A largely helical surface that mixes exposed hydrophobic side chains with acidic and basic ones poses an awkward problem: a binder must cover the greasy parts without burying charges that have no partner. Here that surface belonged to a bacterial SirA-like domain-containing protein, and the binder was a nanobody.

Target sequence: MHDASTPVQNLAPDEVFDVRGETCPFPAMYSQRKLKKLPAGRVIEILIDHPPAAEETVPGICAEKNWPYHSVKEDGYWRIKVFKTHP

Starting nanobody: QVQLQESGGGLVQAGGSLRLSCAASGNITDDMFLGWYRQAPGKEREFVAGIYDTVINYADSVKGRFTISRDNAKNTVYLQMNSLKPEDTAVYYCAAVNLLTREEYWGQGTQVTVSS

Co-folded model of the target and the binder:
Amino acid sequence: MHDASTPVQNLAPDEVFDVRGETCPFPAMYSQRKLKKLPAGRVIEILIDHPPAAEETVPGICAEKNWPYHSVKEDGYWRIKVFKTHP
Amino acid sequence: QVQLQESGGGLVQAGGSLRLSCAASGNITDDMFLGWYRQAPGKEREFVAGIYDTVINYADSVKGRFTISRDNAKNTVYLQMNSLKPEDTAVYYCAAVNLLTREEYWGQGTQVTVSS
């Protein structure tokens, strides 16, 4: 169980979810479905090489739900850590 | 197994409208994306519109002209196509994708032809 007061970038992810290599619209769709089904209290790291999904969709969901997240741009993809603090 | 059956295609003049239907049967779960793709002669298949849960996405080329909708009681997805242009001419395919397993199901396609 993760401490909600710890910054998300410092939390170890419970799983890594890789949607790189998928074509539009599936990086966004797979990520959205995965986040919906993820149990509250879990930390997931999502790997995305599709800019709209990485820059808009996943951050937008997290902002709407008030779930902490941290995005790191790698060479050719994003690594986005999400702490699903509540449903 | 999921089976998809498209209908509603045909010949229409530019500026006209058509409504495509995709009847889905089999094991449809709440993990399923349902959507429309199209393929014009000599071109790659491209995404048109899709729906998962309450989220709808459109290709930029059809925004404002096409509307996707779903009738959950009939397991049917519709594509209302308005203000049709000759460049909309293509075979339109219904697709279902299990977002958990990534398994894909495709219909046989329905031809839409828009004449000038």

Residues are numbered sequentially along each chain, with no antibody scheme applied. However plausible, all structures and binding effects were computed, not measured. Each trial altered the best design so far, the incumbent.

## Trial 1: Leu100Glu

Leu100Glu put an acid into CDR3 of the starting nanobody, which had no reliable pose and hence no assignable contacts. The variant was predicted to be about as good a binder as the incumbent. Its placement remained uncertain, and the change was set aside.

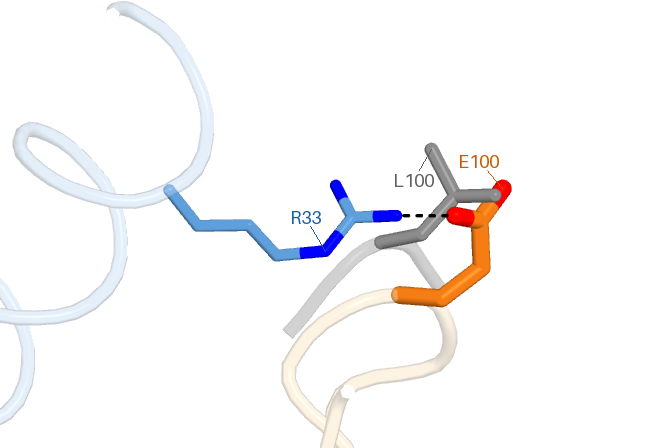
Leu100Glu near target Arg33, with the old side chain gray, the new one orange and the target blue. Throughout, dashed lines are the polar contacts of just the one model drawn; a bond that most other predictions lack is treated as absent in the text.

## Trial 2: Changes across the loops

Asp30Glu and Phe33Trp in CDR1 came with Asn57Ile in CDR2 and Leu99Asp in CDR3. Together they likely disfavored complex formation, according to the model. No dependable pose emerged to explain why.

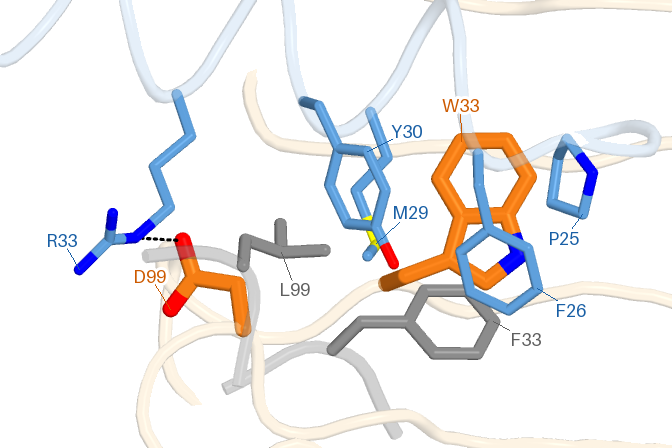
Phe33Trp and Leu99Asp with target Pro25, Phe26, Met29, Tyr30 and Arg33.

## Trial 3: Glu104Tyr

Glu104Tyr exchanged a CDR3 acid for an aromatic ring. The modeling suggested essentially unchanged binding. The nanobody still had no settled position, and the incumbent stayed.

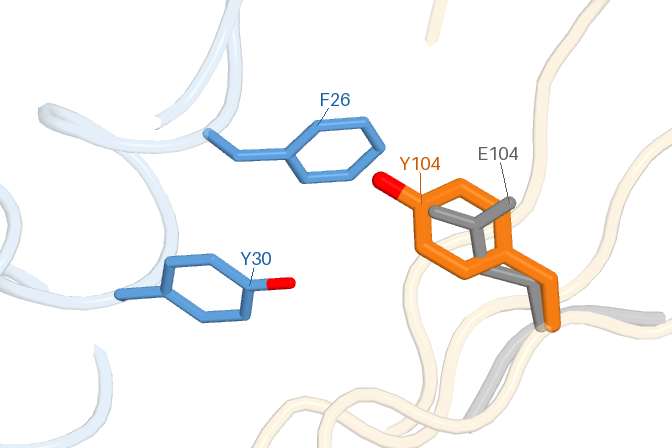
Glu104Tyr with target Phe26 and Tyr30.

## Trial 4: CDR1 and CDR3 together

Asp31Gln in CDR1 accompanied Val97Phe, Asn98Leu and Leu99Tyr in CDR3. According to the prediction, this variant bound worse than the incumbent. Neither docked convincingly, so the cause remained unclear.

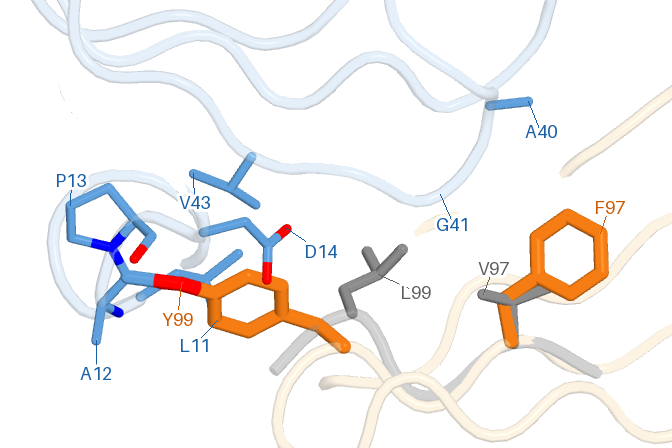
Leu99Tyr and Val97Phe near target Leu11, Pro13, Asp14 and Val43, with the old binder superposed on the new pose.

## Trial 5: Asp31Lys

Asp31Lys reversed a charge in CDR1. The variant was computed to be a worse binder than the incumbent, again without trustworthy contacts to interpret.

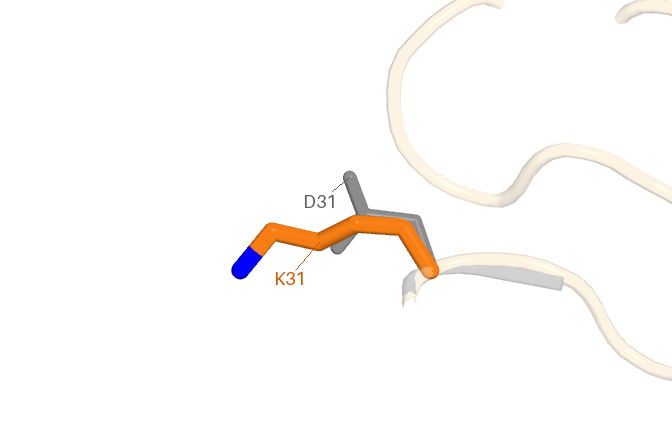
Asp31Lys, with the old binder superposed on the new pose.

## Trial 6: Aromatics and acids

Met32Trp in CDR1 and Asn57Glu in CDR2 were combined with Leu100Glu and Glu104Tyr. The set was predicted to favor complex formation strongly, and it became the incumbent.

A credible pose now appeared. Binder Glu57 lay against target Pro25, Ala28 and Met29 and hydrogen-bonded to target Thr57, using both its carbon stem and its polar tip. Binder Tyr104 met target Phe26, Glu100 only grazed target Arg33, and Trp32 made no consistent target contact. Both CDR3 changes had been neutral alone, so the gain presumably needed position 32, position 57 or some combination among the four.

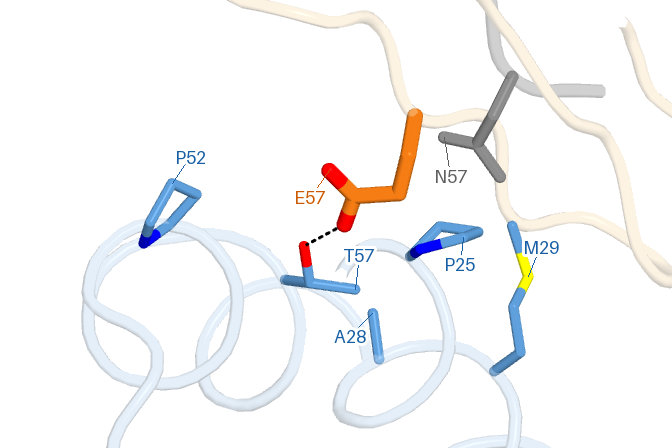
Asn57Glu with target Pro25, Ala28, Met29, Pro52 and Thr57.

## Trial 7: Val55Ser

Val55Ser replaced a CDR2 valine nestled among target Met29, Gln32, Thr57 and Ile61. The modeled complex suggested looser binding than the incumbent's. Serine offered only a hydrogen bond to target Gln32, while binder Asp53 and Glu57 lost their hydrogen bonds to the target. A small hydroxyl probably could not replace the nonpolar cover that valine had provided.

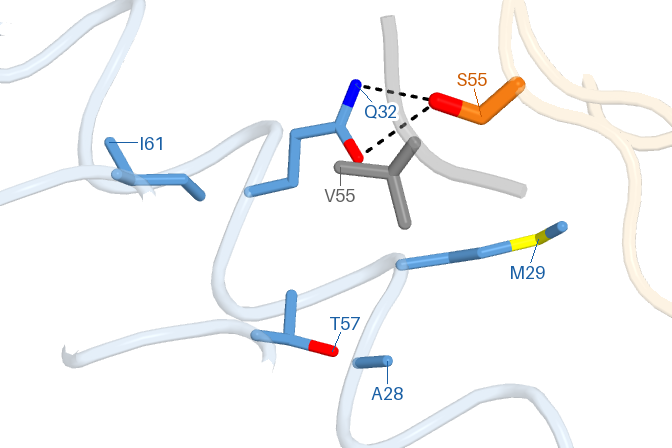
Val55Ser with target Met29, Gln32, Thr57 and Ile61.

## Trial 8: Glu100Trp

Glu100Trp enlarged the CDR3 residue that brushed target Arg33. The prediction had this variant binding worse than the incumbent. Tryptophan rested against that arginine, and binder Leu99 gained contact with target Met29, so packing did not explain the loss. Removing a negative charge near arginine may have contributed.

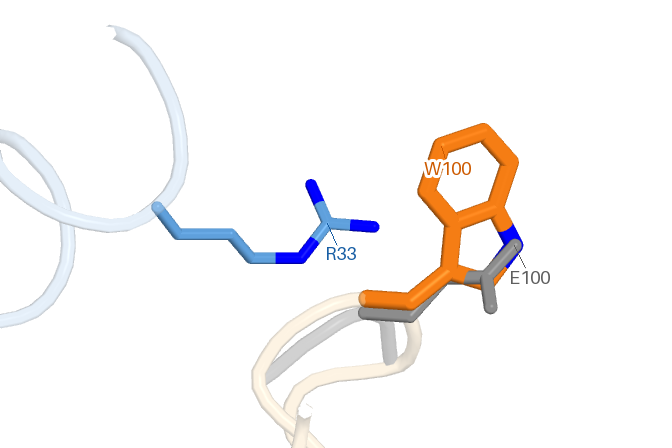
Glu100Trp beside target Arg33.

## Trial 9: Arg102Phe

Arg102Phe removed a CDR3 arginine that formed a salt bridge with target Glu22 and both touched and hydrogen-bonded to target Tyr30. The variant was predicted to be a far worse binder than the incumbent. Phenylalanine still lay against the tyrosine but made neither polar interaction, and binder Asp31 and Val97 lost packing contacts. The charged, hydrogen-donating tip of arginine was apparently what mattered.

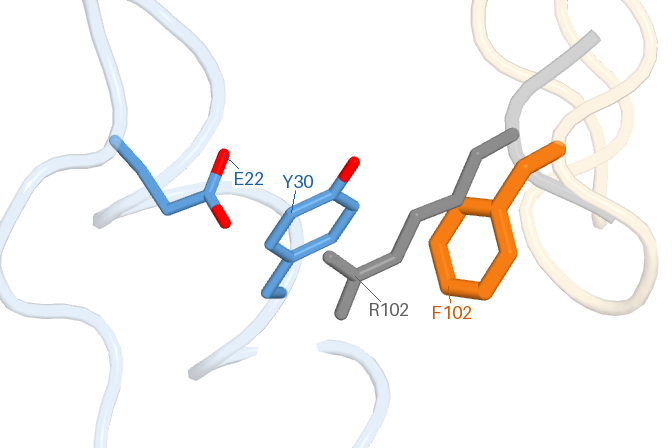
Arg102Phe with target Glu22 and Tyr30.

## Trial 10: Val55Lys

Val55Lys put a long, charged chain where valine had met target Met29, Gln32, Thr57 and Ile61. In the model, this likely disfavored complex formation. Lysine reached target Glu64 for a salt bridge but kept only Gln32 of the old partners, and binder Asp53 and Arg102 lost hydrogen bonds. As with serine, a new polar interaction seemed poor compensation for lost hydrophobic contact.

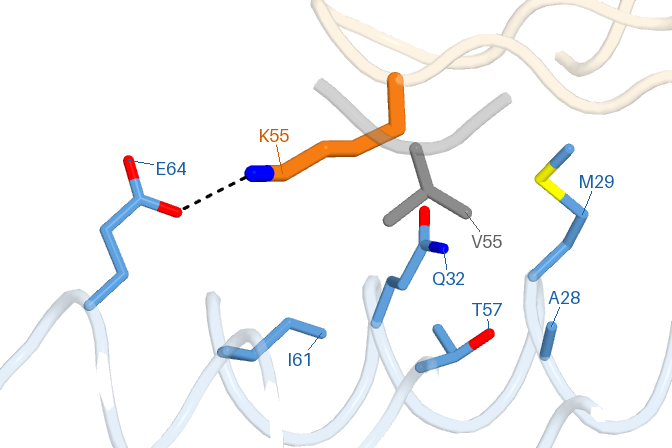
Val55Lys with target Met29, Gln32, Thr57, Ile61 and Glu64.

## Trial 11: Leu99Ile

Leu99Ile moved the branch point of a CDR3 side chain lying against target Phe26, Tyr30 and Arg33. The modeled complex pointed to much looser binding than the incumbent's. Isoleucine kept the same partners, although binder Arg102 lost its hydrogen bond to target Tyr30. That hardly explained so large a drop; branching next to the backbone perhaps strained the loop.

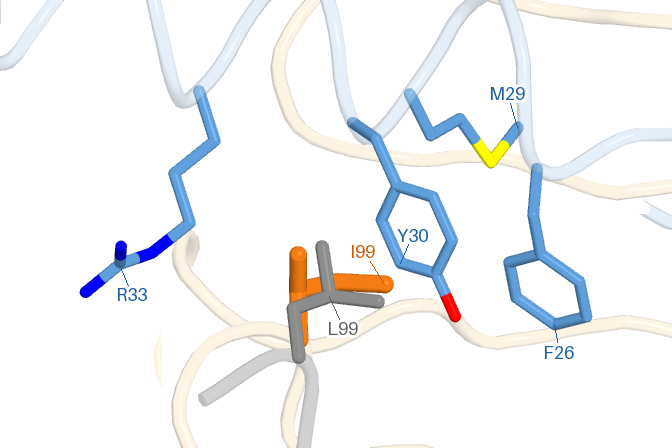
Leu99Ile with target Phe26, Met29, Tyr30 and Arg33.

## Trial 12: Polar side chains in CDR2 and CDR3

Asp53Thr, Val97Thr, Leu99Asn and Tyr104Lys were made together. The aspartate had hydrogen-bonded to target Gln32 and paired with target Lys36, while the others all touched target Phe26. According to the prediction, the variant bound worse than the incumbent.

Binder Thr53 found no stable partner and Asn99 let go of target Phe26, though Thr97 and Lys104 still reached that ring. Binder Tyr52 and Val55 also lost packing. Both the missing ion pair and the more polar surroundings of the ring could have hurt, but their effects could not be separated.

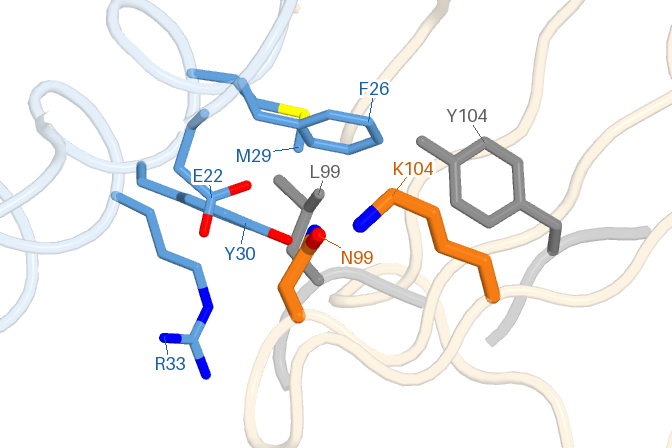
Leu99Asn and Tyr104Lys with target Glu22, Phe26, Tyr30 and Arg33.

## Trial 13: Asp31Tyr

Asp31Tyr replaced the CDR1 acid that lay along target Arg33 and formed a salt bridge with it. The variant was computed to be a far worse binder than the incumbent, and it could no longer be placed reliably. The ion pair may have helped anchor the pose, although the bulk of tyrosine could also have interfered.

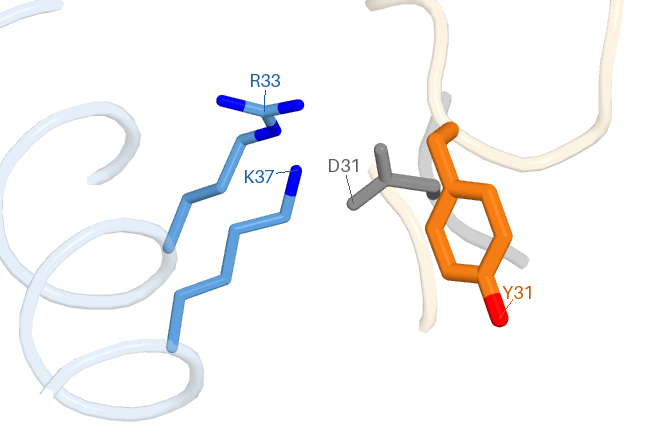
Asp31Tyr with target Arg33 and Lys37.

## Trial 14: Thr54Phe

Thr54Phe exchanged a CDR2 threonine, hydrogen-bonded to target Gln32, for an aromatic residue. The change was predicted to favor complex formation and was carried forward. The ring spread across target Gln32, Ile61, Glu64 and Lys65. Covering the isoleucine and the carbon stems of its polar neighbors probably outweighed losing both the hydrogen bond and the salt bridge from binder Asp53 to target Lys36.

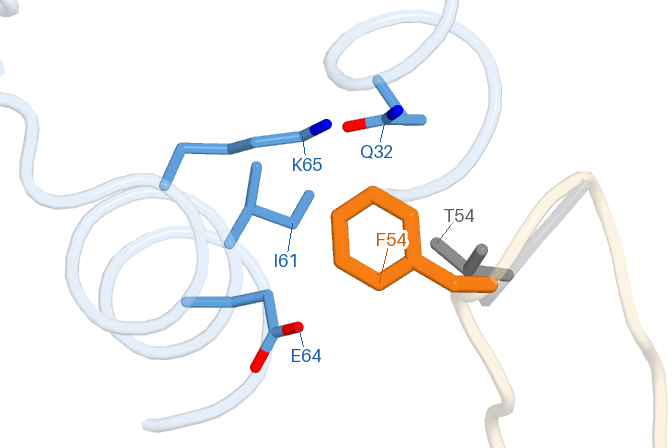
Thr54Phe with target Gln32, Ile61, Glu64 and Lys65.

## Trial 15: Leu99Gln

Leu99Gln placed an amide where leucine touched target Phe26, Tyr30 and Arg33. The modeled complex suggested far weaker binding than the new incumbent's. Like asparagine earlier, glutamine kept the tyrosine and arginine but lost target Phe26, which presumably needed a nonpolar partner here. A salt bridge from binder framework Lys63 to target Glu56 also disappeared.

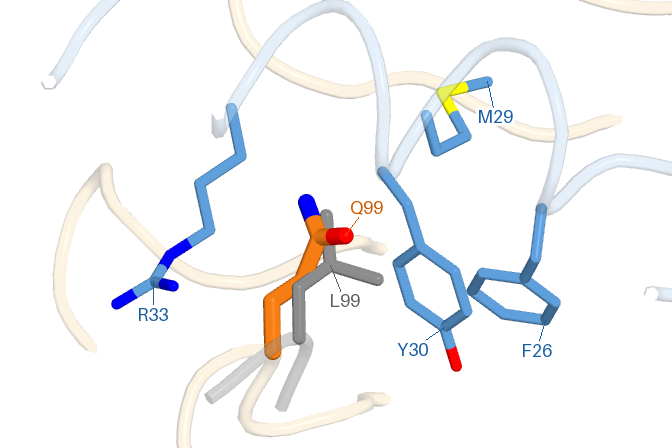
Leu99Gln with target Phe26, Met29, Tyr30 and Arg33.

## Trial 16: Phe33Leu

Phe33Leu trimmed a CDR1 residue in contact with target Pro25, Phe26 and Met29. By the prediction, the variant bound better than the incumbent, which it replaced. Leucine gave up the proline, but the backbone of binder Leu99 gained a hydrogen bond to target Tyr30, and binder Arg102 reached target Phe26. The smaller side chain may have let CDR3 settle closer.

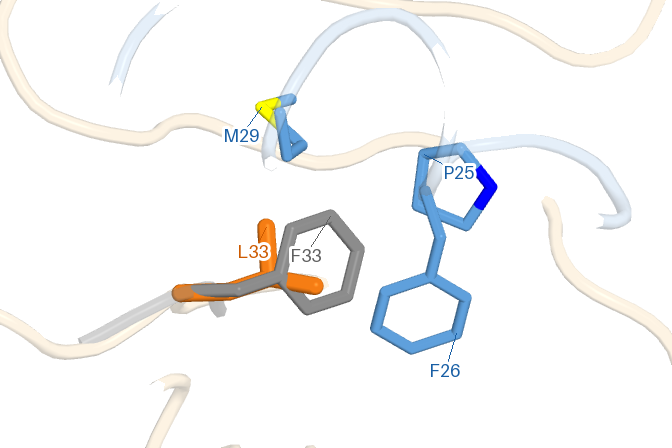
Phe33Leu with target Pro25, Phe26 and Met29.

## Trial 17: Leu99Ile in a new background

Leu99Ile was repeated now that the leucine had a backbone hydrogen bond to target Tyr30 alongside its packing. The variant was predicted to be a worse binder than the incumbent. Isoleucine retained the packing partners but lost that bond. Binder Glu100 gained a salt bridge to target Arg33, while binder Asp30 and Asp31 lost theirs to target Lys36 and Arg33, respectively. Again, the altered branching seemed to disturb nearby polar contacts.

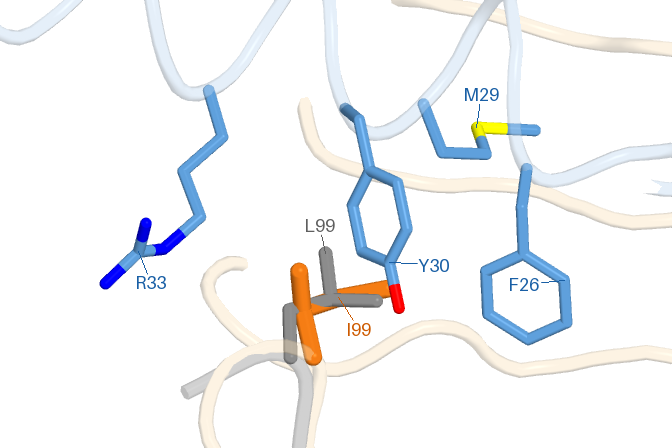
Leu99Ile with target Phe26, Met29, Tyr30 and Arg33.

## What the target asked of a binder

The best design came from trial 16 and carried Met32Trp, Phe33Leu, Thr54Phe, Asn57Glu, Leu100Glu and Glu104Tyr. It had a confidently modeled interface and was predicted to bind far better than the starting nanobody.

Final sequence: QVQLQESGGGLVQAGGSLRLSCAASGNITDDWLLGWYRQAPGKEREFVAGIYDFVIEYADSVKGRFTISRDNAKNTVYLQMNSLKPEDTAVYYCAAVNLETREYYWGQGTQVTVSS

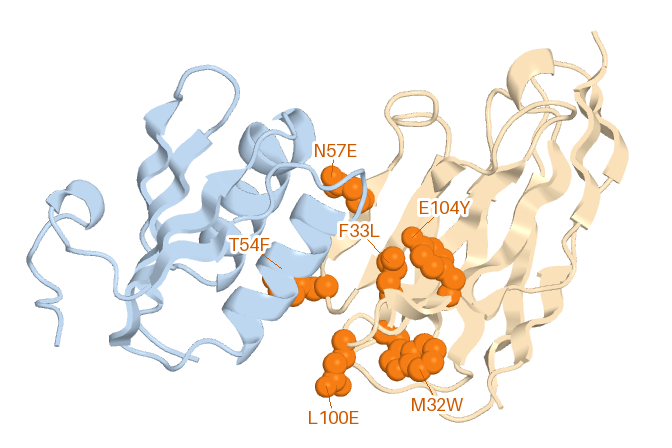
The final complex, with the target pale blue, the binder pale orange and the side chains that differ from the start as orange spheres.

The predictions favored nonpolar cover for target Phe26, supplied by binder Leu33, Val97, Leu99 and Tyr104, with framework Phe47 against target Cys24 and Pro25. Shape mattered: leucine was preferred to phenylalanine at binder position 33 and to isoleucine at 99. In CDR2, they favored an aromatic ring at 54 and a compact hydrophobe at 55 over target Gln32 and Ile61. Binder Tyr52 and Glu57 covered target Met29, though neither was tested alone.

Around this core, the favored design matched charges, pairing binder Asp30, Asp31, Lys63 and Arg102 with target Lys36, Arg33, Glu56 and Glu22, respectively. The predictions argued against aromatic replacements for binder Asp31, Glu100 or Arg102, and against polar side chains at 55 or 99, even where these offered a new hydrogen bond or salt bridge.